The target was a winged helix family transcriptional regulator from an unclassified Nocardioides, possibly a single domain of it, and the binder was a nanobody.

Target sequence: MIEVQEIRLDPDARRTWRGDDEVVLSRKEFDLVHCLMVHAGDIVSRDDLMREVWHTTFWTSSKTIDVHLGWVRRKLGDDSRHPHLITTVRGQGLRFETQDHRVPG

Starting nanobody: QVQLVETGGGLVQPGGSLKLSCAASGSIFPIDDAGWYRQAPGKQRELVATMNDFGDTYSEDSVKGRFTISRDNAKNTVYLQMNSLKPEDTAVYYCNADFEGLPPVDYWGQGTQVTVSS

Here is the predicted structure of the unmutated complex.
Amino acid sequence: MIEVQEIRLDPDARRTWRGDDEVVLSRKEFDLVHCLMVHAGDIVSRDDLMREVWHTTFWTSSKTIDVHLGWVRRKLGDDSRHPHLITTVRGQGLRFETQDHRVPG
Amino acid sequence: QVQLVETGGGLVQPGGSLKLSCAASGSIFPIDDAGWYRQAPGKQRELVATMNDFGDTYSEDSVKGRFTISRDNAKNTVYLQMNSLKPEDTAVYYCNADFEGLPPVDYWGQGTQVTVSS
């Protein structure tokens, strides 16, 4: 069981919760969130995400990461413009934040 | 061993339509996430459309409104309906998917050629 902020994730059962509410993620969405939460607070590069989540040996396109991130943010309640859970670090990758840095109100 | 087989490509006039199919052969496991990519000569493979098992879809801006991804779970098949085709849509179209209950690796088809004559 991994817990970061209001998100809890069970890798063995492949289940995810936002607070008390279970969130049903697709297989790739779960793997993306799992990879980021294992490395919470650290940047995970786009190349590492393609390797770890998509297991691709073809021409890599990180666009699929952004598509799935958009779906993940909607399901987890993370604002894409001012996220508190998953930050896009331009030119470097993605980071699951360990603390909610949003301004109150 | 699971194989994805794309069909439905061909030569078509500008403004025409094609429907691509991507069937999972050799698998009793349902398709989970699926997508269509394309690669024109001398270009990188680019995402065209993708769909998760909940029916969420995405299409690239260059094809939005013209191409529609869909699936038939009973046939374990994913489709790409392509309307209002343009010469710039000419490419080899590849399907990819993963499968519920199989190891989390992506599976790719061998591709189907779509040619839109100018």
């Amino acid at each position: 069981m991994i817990e970061v902020q209001e998100i809890r994730l069970d890798p063995d059962a492949r289940r995810t919760w936002r607070g008390d509410d279970e969130v049903v993620l697709s297989r790739k969405e779960f793997d993306l969130v799992h990879c980021l939460m294992v490395h919470a607070g650290d940047i995970v590069s786009r190349d590492d995400l393609m390797r770890e989540v998509w297991h691709t040996t073809f021409w890599t396109s990180s666009k699929t990461i952004d598509v799935h991130l958009g779906w993940v943010r909607r399901k987890l309640g993370d604002d894409s413009r001012h996220p508190h859970l998953i930050t896009t670090v331009r030119g470097q990758g993605l980071r699951f934040e360990t603390q909610d840095h949003r301004v109150p109100g | 061993q699971v194989q994805l087989v794309e069909t439905g490509g061909g030569l078509v006039q500008p403004g025409g339509s094609l429907k691509l199919s991507c069937a999972a052969s050799g698998s009793i496991f349902p398709i989970d996430d699926a997508g269509w990519y394309r690669q024109a000569p001398g270009k990188q493979r680019e995402l065209v459309a993708t769909m998760n098992d909940f029916g969420d879809t995405y299409s690239e801006d260059s094809v939005k409104g013209r191409f529609t991804i869909s699936r038939d779970n009973a046939k374990n098949t994913v489709y790409l309906q392509m309307n209002s085709l343009k010469p710039e849509d000419t490419a080899v179209y590849y399907c990819n998917a993963d499968f519920e209950g199989l190891p989390p690796v992506d599976y790719w088809g061998q591709g189907t050629q779509v040619t839109v004559s100018s």

The target's site combined a charged stretch from Arg27 to Asp31, a patch around Trp54 and His55, and a helical face running from Lys63 past His68 and Trp71 to Arg74 and Lys75. Numbering ran sequentially along each chain, without an antibody scheme. All structures and binding effects were computed rather than measured. Each candidate was built on and compared with the template, the best design so far.

## Candidate 1

With serine in place of Asp53 and aspartate in place of Leu102, the predicted effect was stronger binding. CDR2's Asp53 had only grazed target Ser26, and CDR3's Leu102 had made a backbone hydrogen bond to target Arg27. Neither new residue held a steady contact, but binder Gly101 took over the Arg27 bond and binder Asp33 settled against target His68. Neither replacement could be credited alone, and both entered the template.

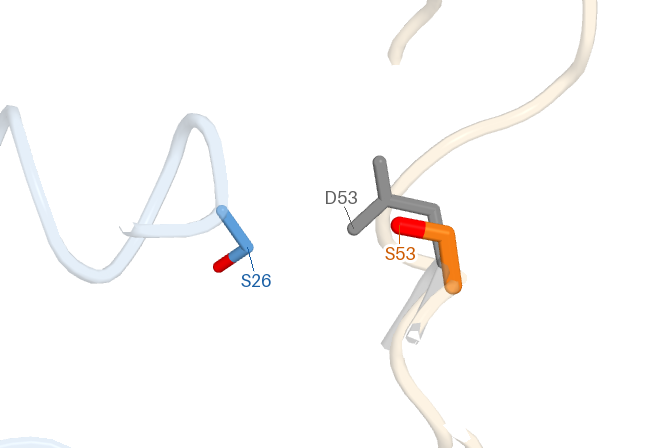
Serine in place of Asp53 near target Ser26, with the old side chain gray, the new one orange and target residues blue. These views use one predicted model apiece and draw its polar contacts as dashes; the text goes by what most predictions agree on, which may be fewer bonds.

## Candidate 2

When isoleucine stood in place of Asp56 in CDR2, predicted binding went down. Isoleucine still rested on target Trp71 but could not keep the salt bridge to target Arg74. That loss apparently outweighed removing a negative charge near target Glu29.

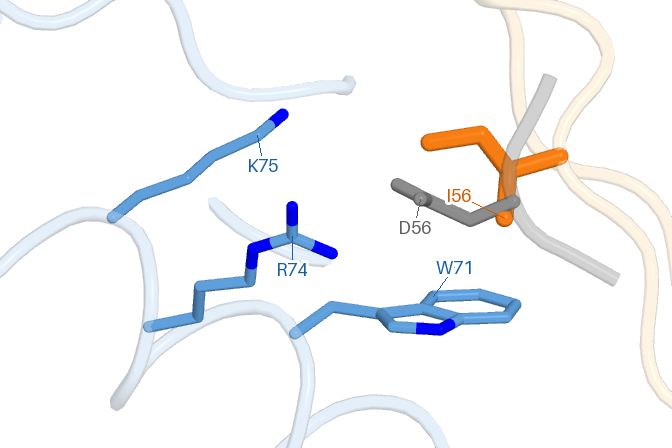
Isoleucine in place of Asp56, with target Trp71, Arg74 and Lys75.

## Candidate 3

The model indicated that serine in place of Asn52, with tyrosine in place of Asp56, greatly weakened the interface. In the template, these CDR2 residues both touched target Trp71 and bonded to target Glu29 and Arg74, respectively. No reliable pose emerged, so the new contacts were unknown.

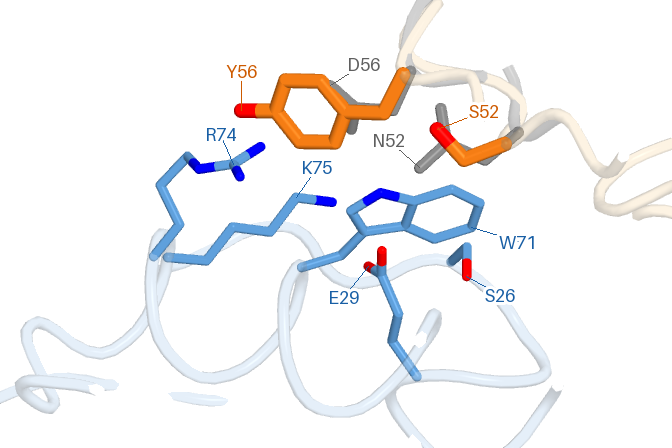
Serine in place of Asn52 and tyrosine in place of Asp56, with target Glu29, Trp71 and Arg74.

## Candidate 4

The variant with glutamate in place of Asn52 was expected to bind less strongly. Asparagine's amide could donate a hydrogen bond to target Glu29, whereas a carboxylate would tend to repel it. This explanation stayed tentative, since the pose was again uncertain.

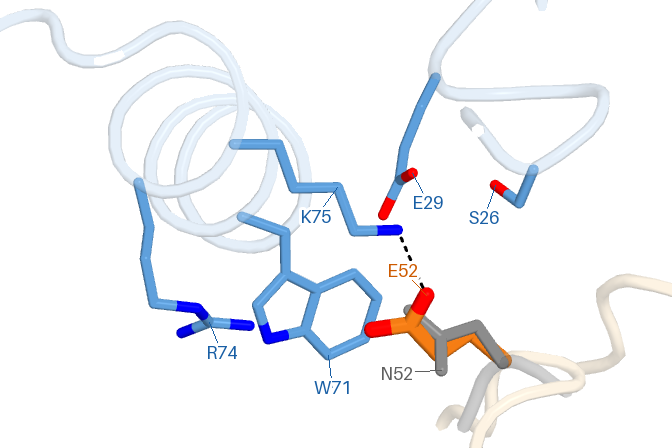
Glutamate in place of Asn52, with target Ser26, Glu29 and Trp71.

## Candidate 5

The predicted effect of aspartate in place of Phe99 in CDR3 was weaker binding. The backbone hydrogen bond to target Arg27 survived, but binder Asp33 left target His68 for Ser26 and the Lys28 backbone. The cost may therefore have been indirect.

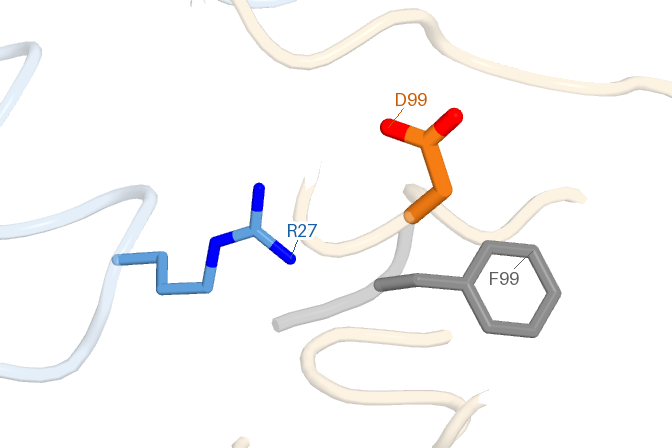
Aspartate in place of Phe99 by target Arg27, with the old binder laid onto the new pose.

## Candidate 6

With serine in place of Asp106 in CDR3, predicted binding went up. Aspartate had formed a salt bridge with target Lys28 and touched His55. The small, neutral serine hydrogen-bonded to both and also lay against target Trp54. Binder Asp33 picked up the Lys28 salt bridge, and framework Tyr37 bonded to Trp54, suggesting a closer fit. Serine joined the template.

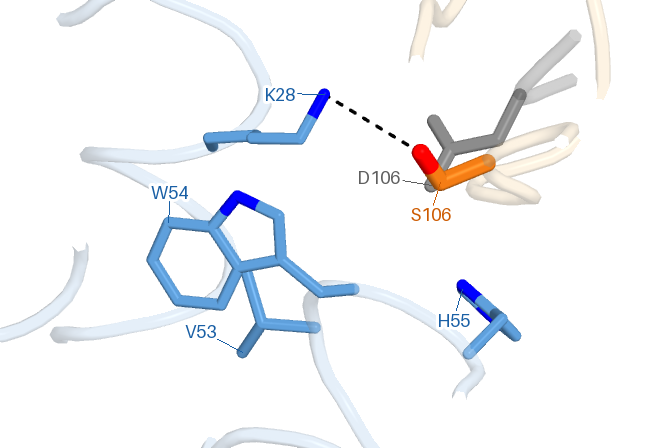
Serine in place of Asp106, with target Lys28, Trp54 and His55.

## Candidate 7

According to the model, aspartate in place of Phe54 in CDR2 strengthened the interface. The ring had lain against target Val24, Leu25 and Ser26, whereas aspartate formed a salt bridge with target Lys75. Charge pairing seemed worth more than that packing, despite the nearby negative charge of target Glu29. The replacement was carried forward.

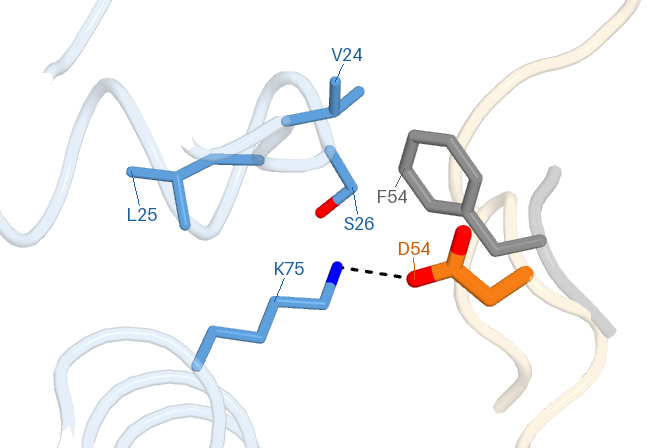
Aspartate in place of Phe54, with target Val24, Leu25, Ser26 and Lys75.

## Candidate 8

The variant with glycine in place of Asp33 and asparagine in place of Asp54 was predicted to bind far less strongly. Glycine, lacking a side chain, gave up CDR1's contacts with target Lys28 and His68. Asparagine reduced the salt bridge with target Lys75 to a hydrogen bond. Either loss could have contributed.

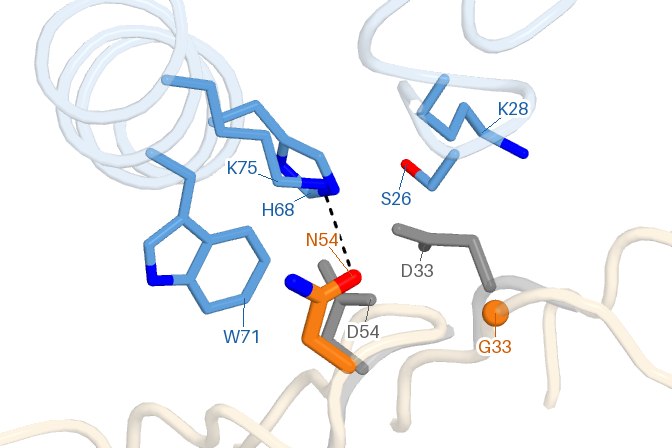
Glycine in place of Asp33 and asparagine in place of Asp54, with target Lys28, His68 and Lys75.

## Candidate 9

Serine in place of Pro30, with aspartate in place of Ser106, had the predicted effect of strengthening binding. CDR1 position 30 made no steady contact before or after, and the restored Asp106 lost serine's contacts with target Lys28, Trp54 and His55. Binder Tyr107 now met His55, and binder Asp33 traded its Lys28 salt bridge for a hydrogen bond to target Ser26. The contacts did not clearly explain the gain. Both replacements entered the template.

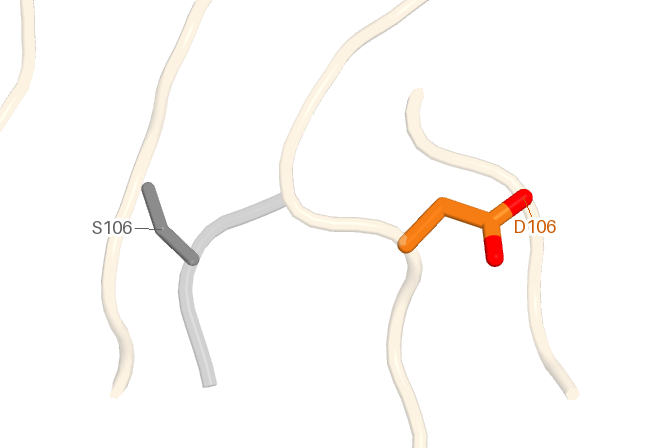
Aspartate in place of Ser106, with the old binder laid onto the new pose and no target residue close enough to draw.

## Candidate 10

Once threonine stood in place of Asp54, predicted binding fell. Threonine touched target Ser26 but offered target Lys75 only a hydrogen bond. Although binder Asp56 gained a salt bridge to Lys75, it also came near target Glu29, and hydrogen bonds elsewhere disappeared. Position 54 seemed to need its own negative charge.

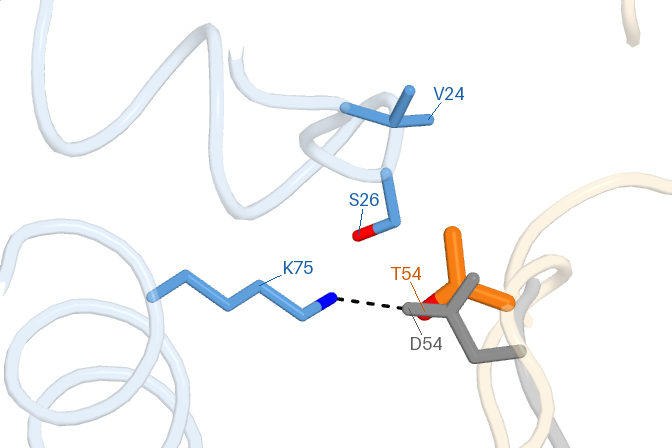
Threonine in place of Asp54, with target Val24, Ser26 and Lys75.

## Candidate 11

In the model, glutamate in place of both Asp98 and Asp102 sharply weakened the interface. Within CDR3, Glu98 kept the salt bridge to target Lys28, added another to Arg27 and remained near the like-charged target Asp31. Glu102 lost a faint touch on Arg27. These contacts left the large drop unexplained.

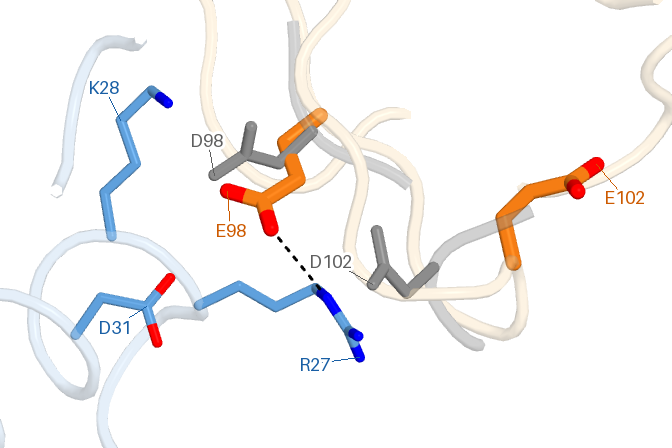
Glutamate in place of Asp98 and Asp102, with target Arg27, Lys28 and Asp31.

## Candidate 12

The variant with threonine in place of Asp54 and phenylalanine in place of Gly101 was expected to bind much less strongly. Threonine again gave up the salt bridge to target Lys75, while phenylalanine, like glycine, only brushed target Arg27. The drop exceeded threonine's alone, suggesting that the bulky ring added a cost in CDR3.

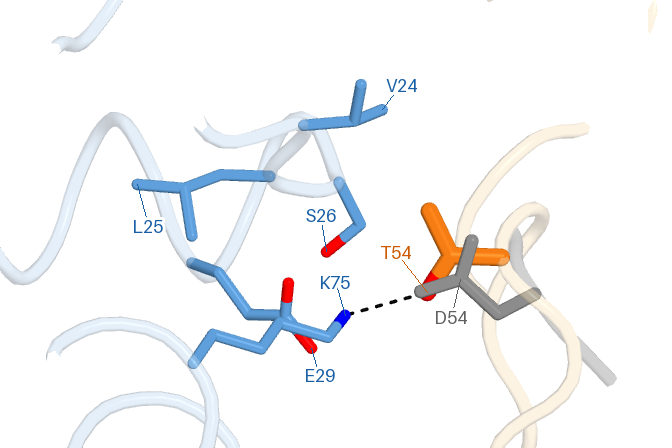
Threonine in place of Asp54, with target Ser26, Glu29 and Lys75.

## Candidate 13

The predicted effect of glutamate in place of Asp56 was that binding got neither stronger nor weaker. The longer acid kept both the packing on target Trp71 and the salt bridge to Arg74, so charge appeared more important than length. The template retained aspartate.

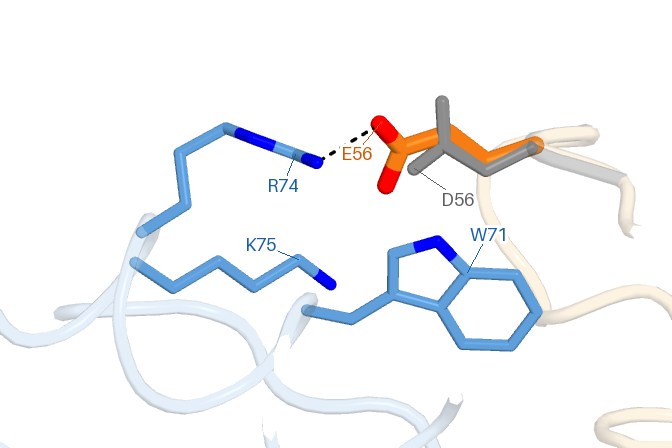
Glutamate in place of Asp56, with target Trp71, Arg74 and Lys75.

## Candidate 14

With proline in place of Asp56, predicted binding went down steeply. Like isoleucine, proline touched target Trp71 but lost the salt bridge to Arg74. Its rigid ring may also have distorted CDR2, and binder Asp33 lost its hydrogen bond to target His68.

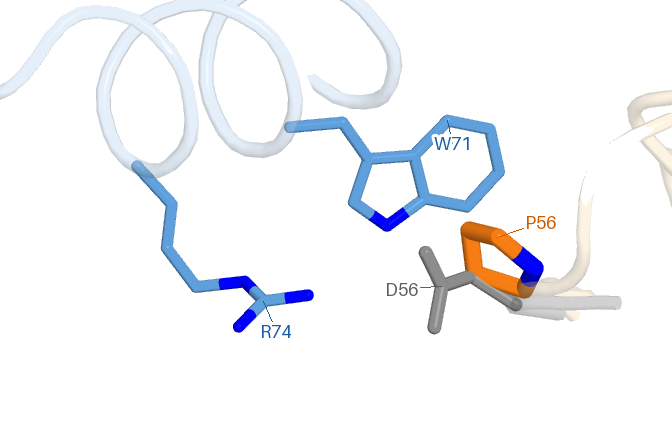
Proline in place of Asp56, with target Trp71 and Arg74.

## Candidate 15

The model indicated that tyrosine in place of Asp33, with glutamate in place of Asp102, weakened the interface severely. Tyrosine packed against target Lys28, Trp54 and His68 but lost aspartate's hydrogen bonds to Ser26 and His68. Glu102 gained a backbone bond to target Arg27. Framework Tyr37 lost contacts, perhaps crowded by the new ring, although neither replacement was tested alone.

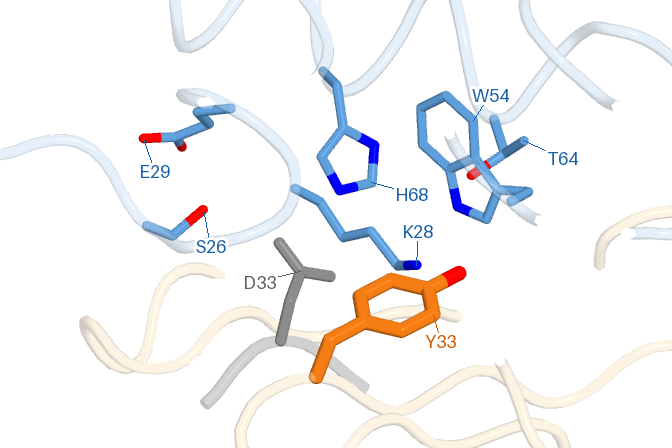
Tyrosine in place of Asp33, with target Ser26, Lys28, Trp54 and His68.

## Candidate 16

The variant with methionine in place of Asn52 and tyrosine in place of Thr57 was predicted to bind far less strongly. Methionine spread across target Ser26, His68 and Trp71 without asparagine's hydrogen bond to Glu29. CDR2 position 57 merely skimmed Trp71 either way. The missing bond was a plausible cause, though the pair could not be separated.

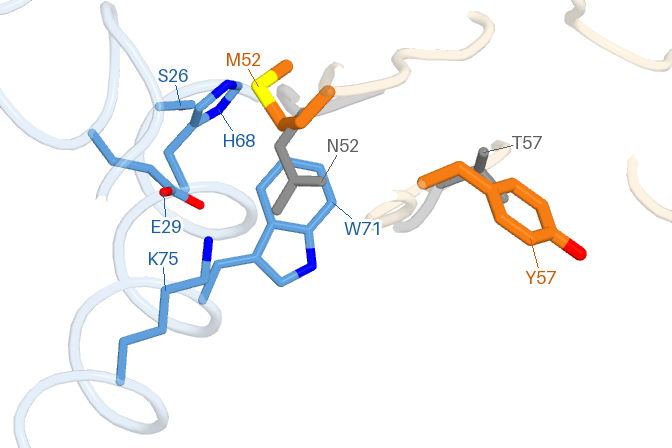
Methionine in place of Asn52 and tyrosine in place of Thr57, with target Glu29, His68 and Trp71.

## Candidate 17

Histidine in place of Asp32 in CDR1 left predicted binding about the same. Both residues lay against target Ser26 and Arg27 and hydrogen-bonded to the Arg27 backbone, so a negative charge seemed unnecessary here. The template was unchanged.

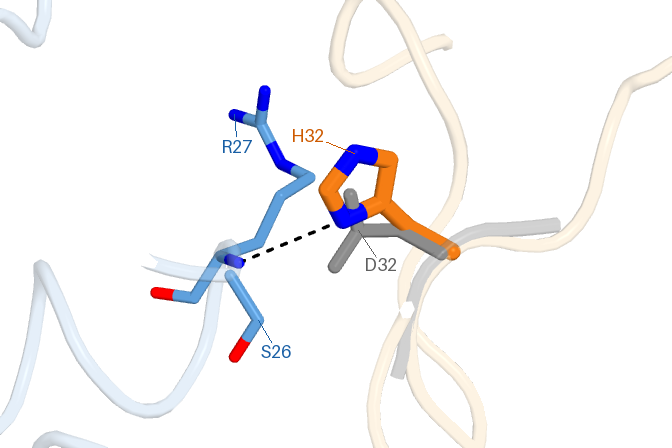
Histidine in place of Asp32, with target Ser26 and Arg27.

## Candidate 18

When isoleucine stood in place of Asn52, predicted binding dropped sharply. Isoleucine packed on target Ser26 and Trp71 but could not hydrogen-bond to Glu29, and binder Asp32, Asp33 and Tyr37 also lost hydrogen bonds. Hydrophobic contact apparently could not substitute for the amide.

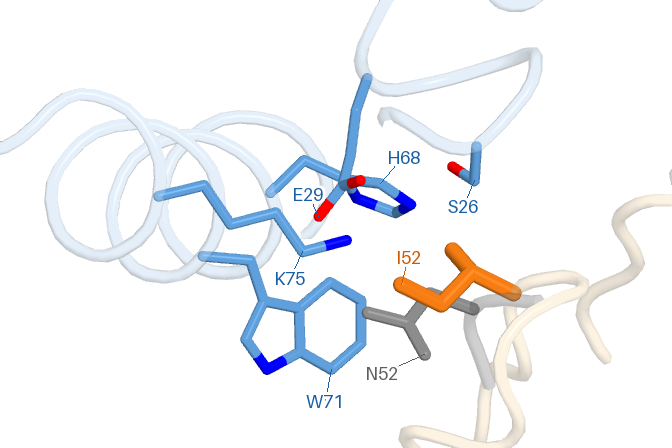
Isoleucine in place of Asn52, with target Ser26, Glu29 and Trp71.

## Candidate 19

According to the model, glutamate in place of Asp54 left the interface about as strong. It preserved the salt bridge to target Lys75 and avoided the close approach to Glu29, without evident benefit. The template kept aspartate.

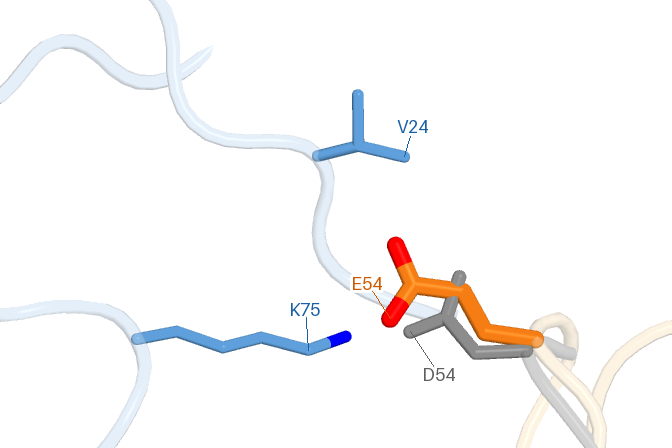
Glutamate in place of Asp54, with target Val24 and Lys75.

## The final design

Candidate 9 was the best overall, with a confidently modelled interface and much stronger predicted binding than the start. It carried Ser30, Ser53, Asp54 and Asp102, while position 106 had returned to aspartate.

Final sequence: QVQLVETGGGLVQPGGSLKLSCAASGSIFSIDDAGWYRQAPGKQRELVATMNSDGDTYSEDSVKGRFTISRDNAKNTVYLQMNSLKPEDTAVYYCNADFEGDPPVDYWGQGTQVTVSS

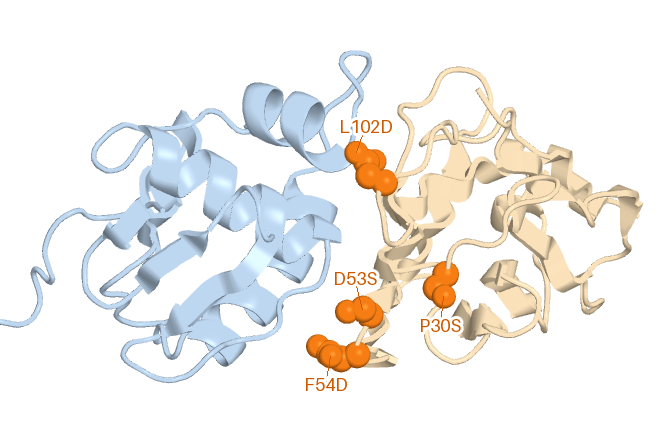
The whole final complex, with the target pale blue, the binder pale orange and side chains that differ from the start as orange spheres.

For this target, the predictions favored a polar CDR2: asparagine at binder position 52 to bond with target Glu29, and either acid at 54 and 56 to pair with target Lys75 and Arg74. They also supported keeping binder Asp33 against target Ser26 and His68, and binder Asp98 against target Lys28, although both were replaced only in pairs. Binder position 32 accepted aspartate or histidine beside target Arg27. Framework Tyr37, Arg45, Leu47 and Trp108 covered the target surface around Trp54, Trp59 and Thr64, but were never varied.

The predictions disfavored hydrophobic or acidic residues at binder position 52, uncharged residues at 54 and 56, aspartate at 99 and, less certainly, a bulky ring at 101. Added packing generally failed to make up for the loss of a well-placed polar partner.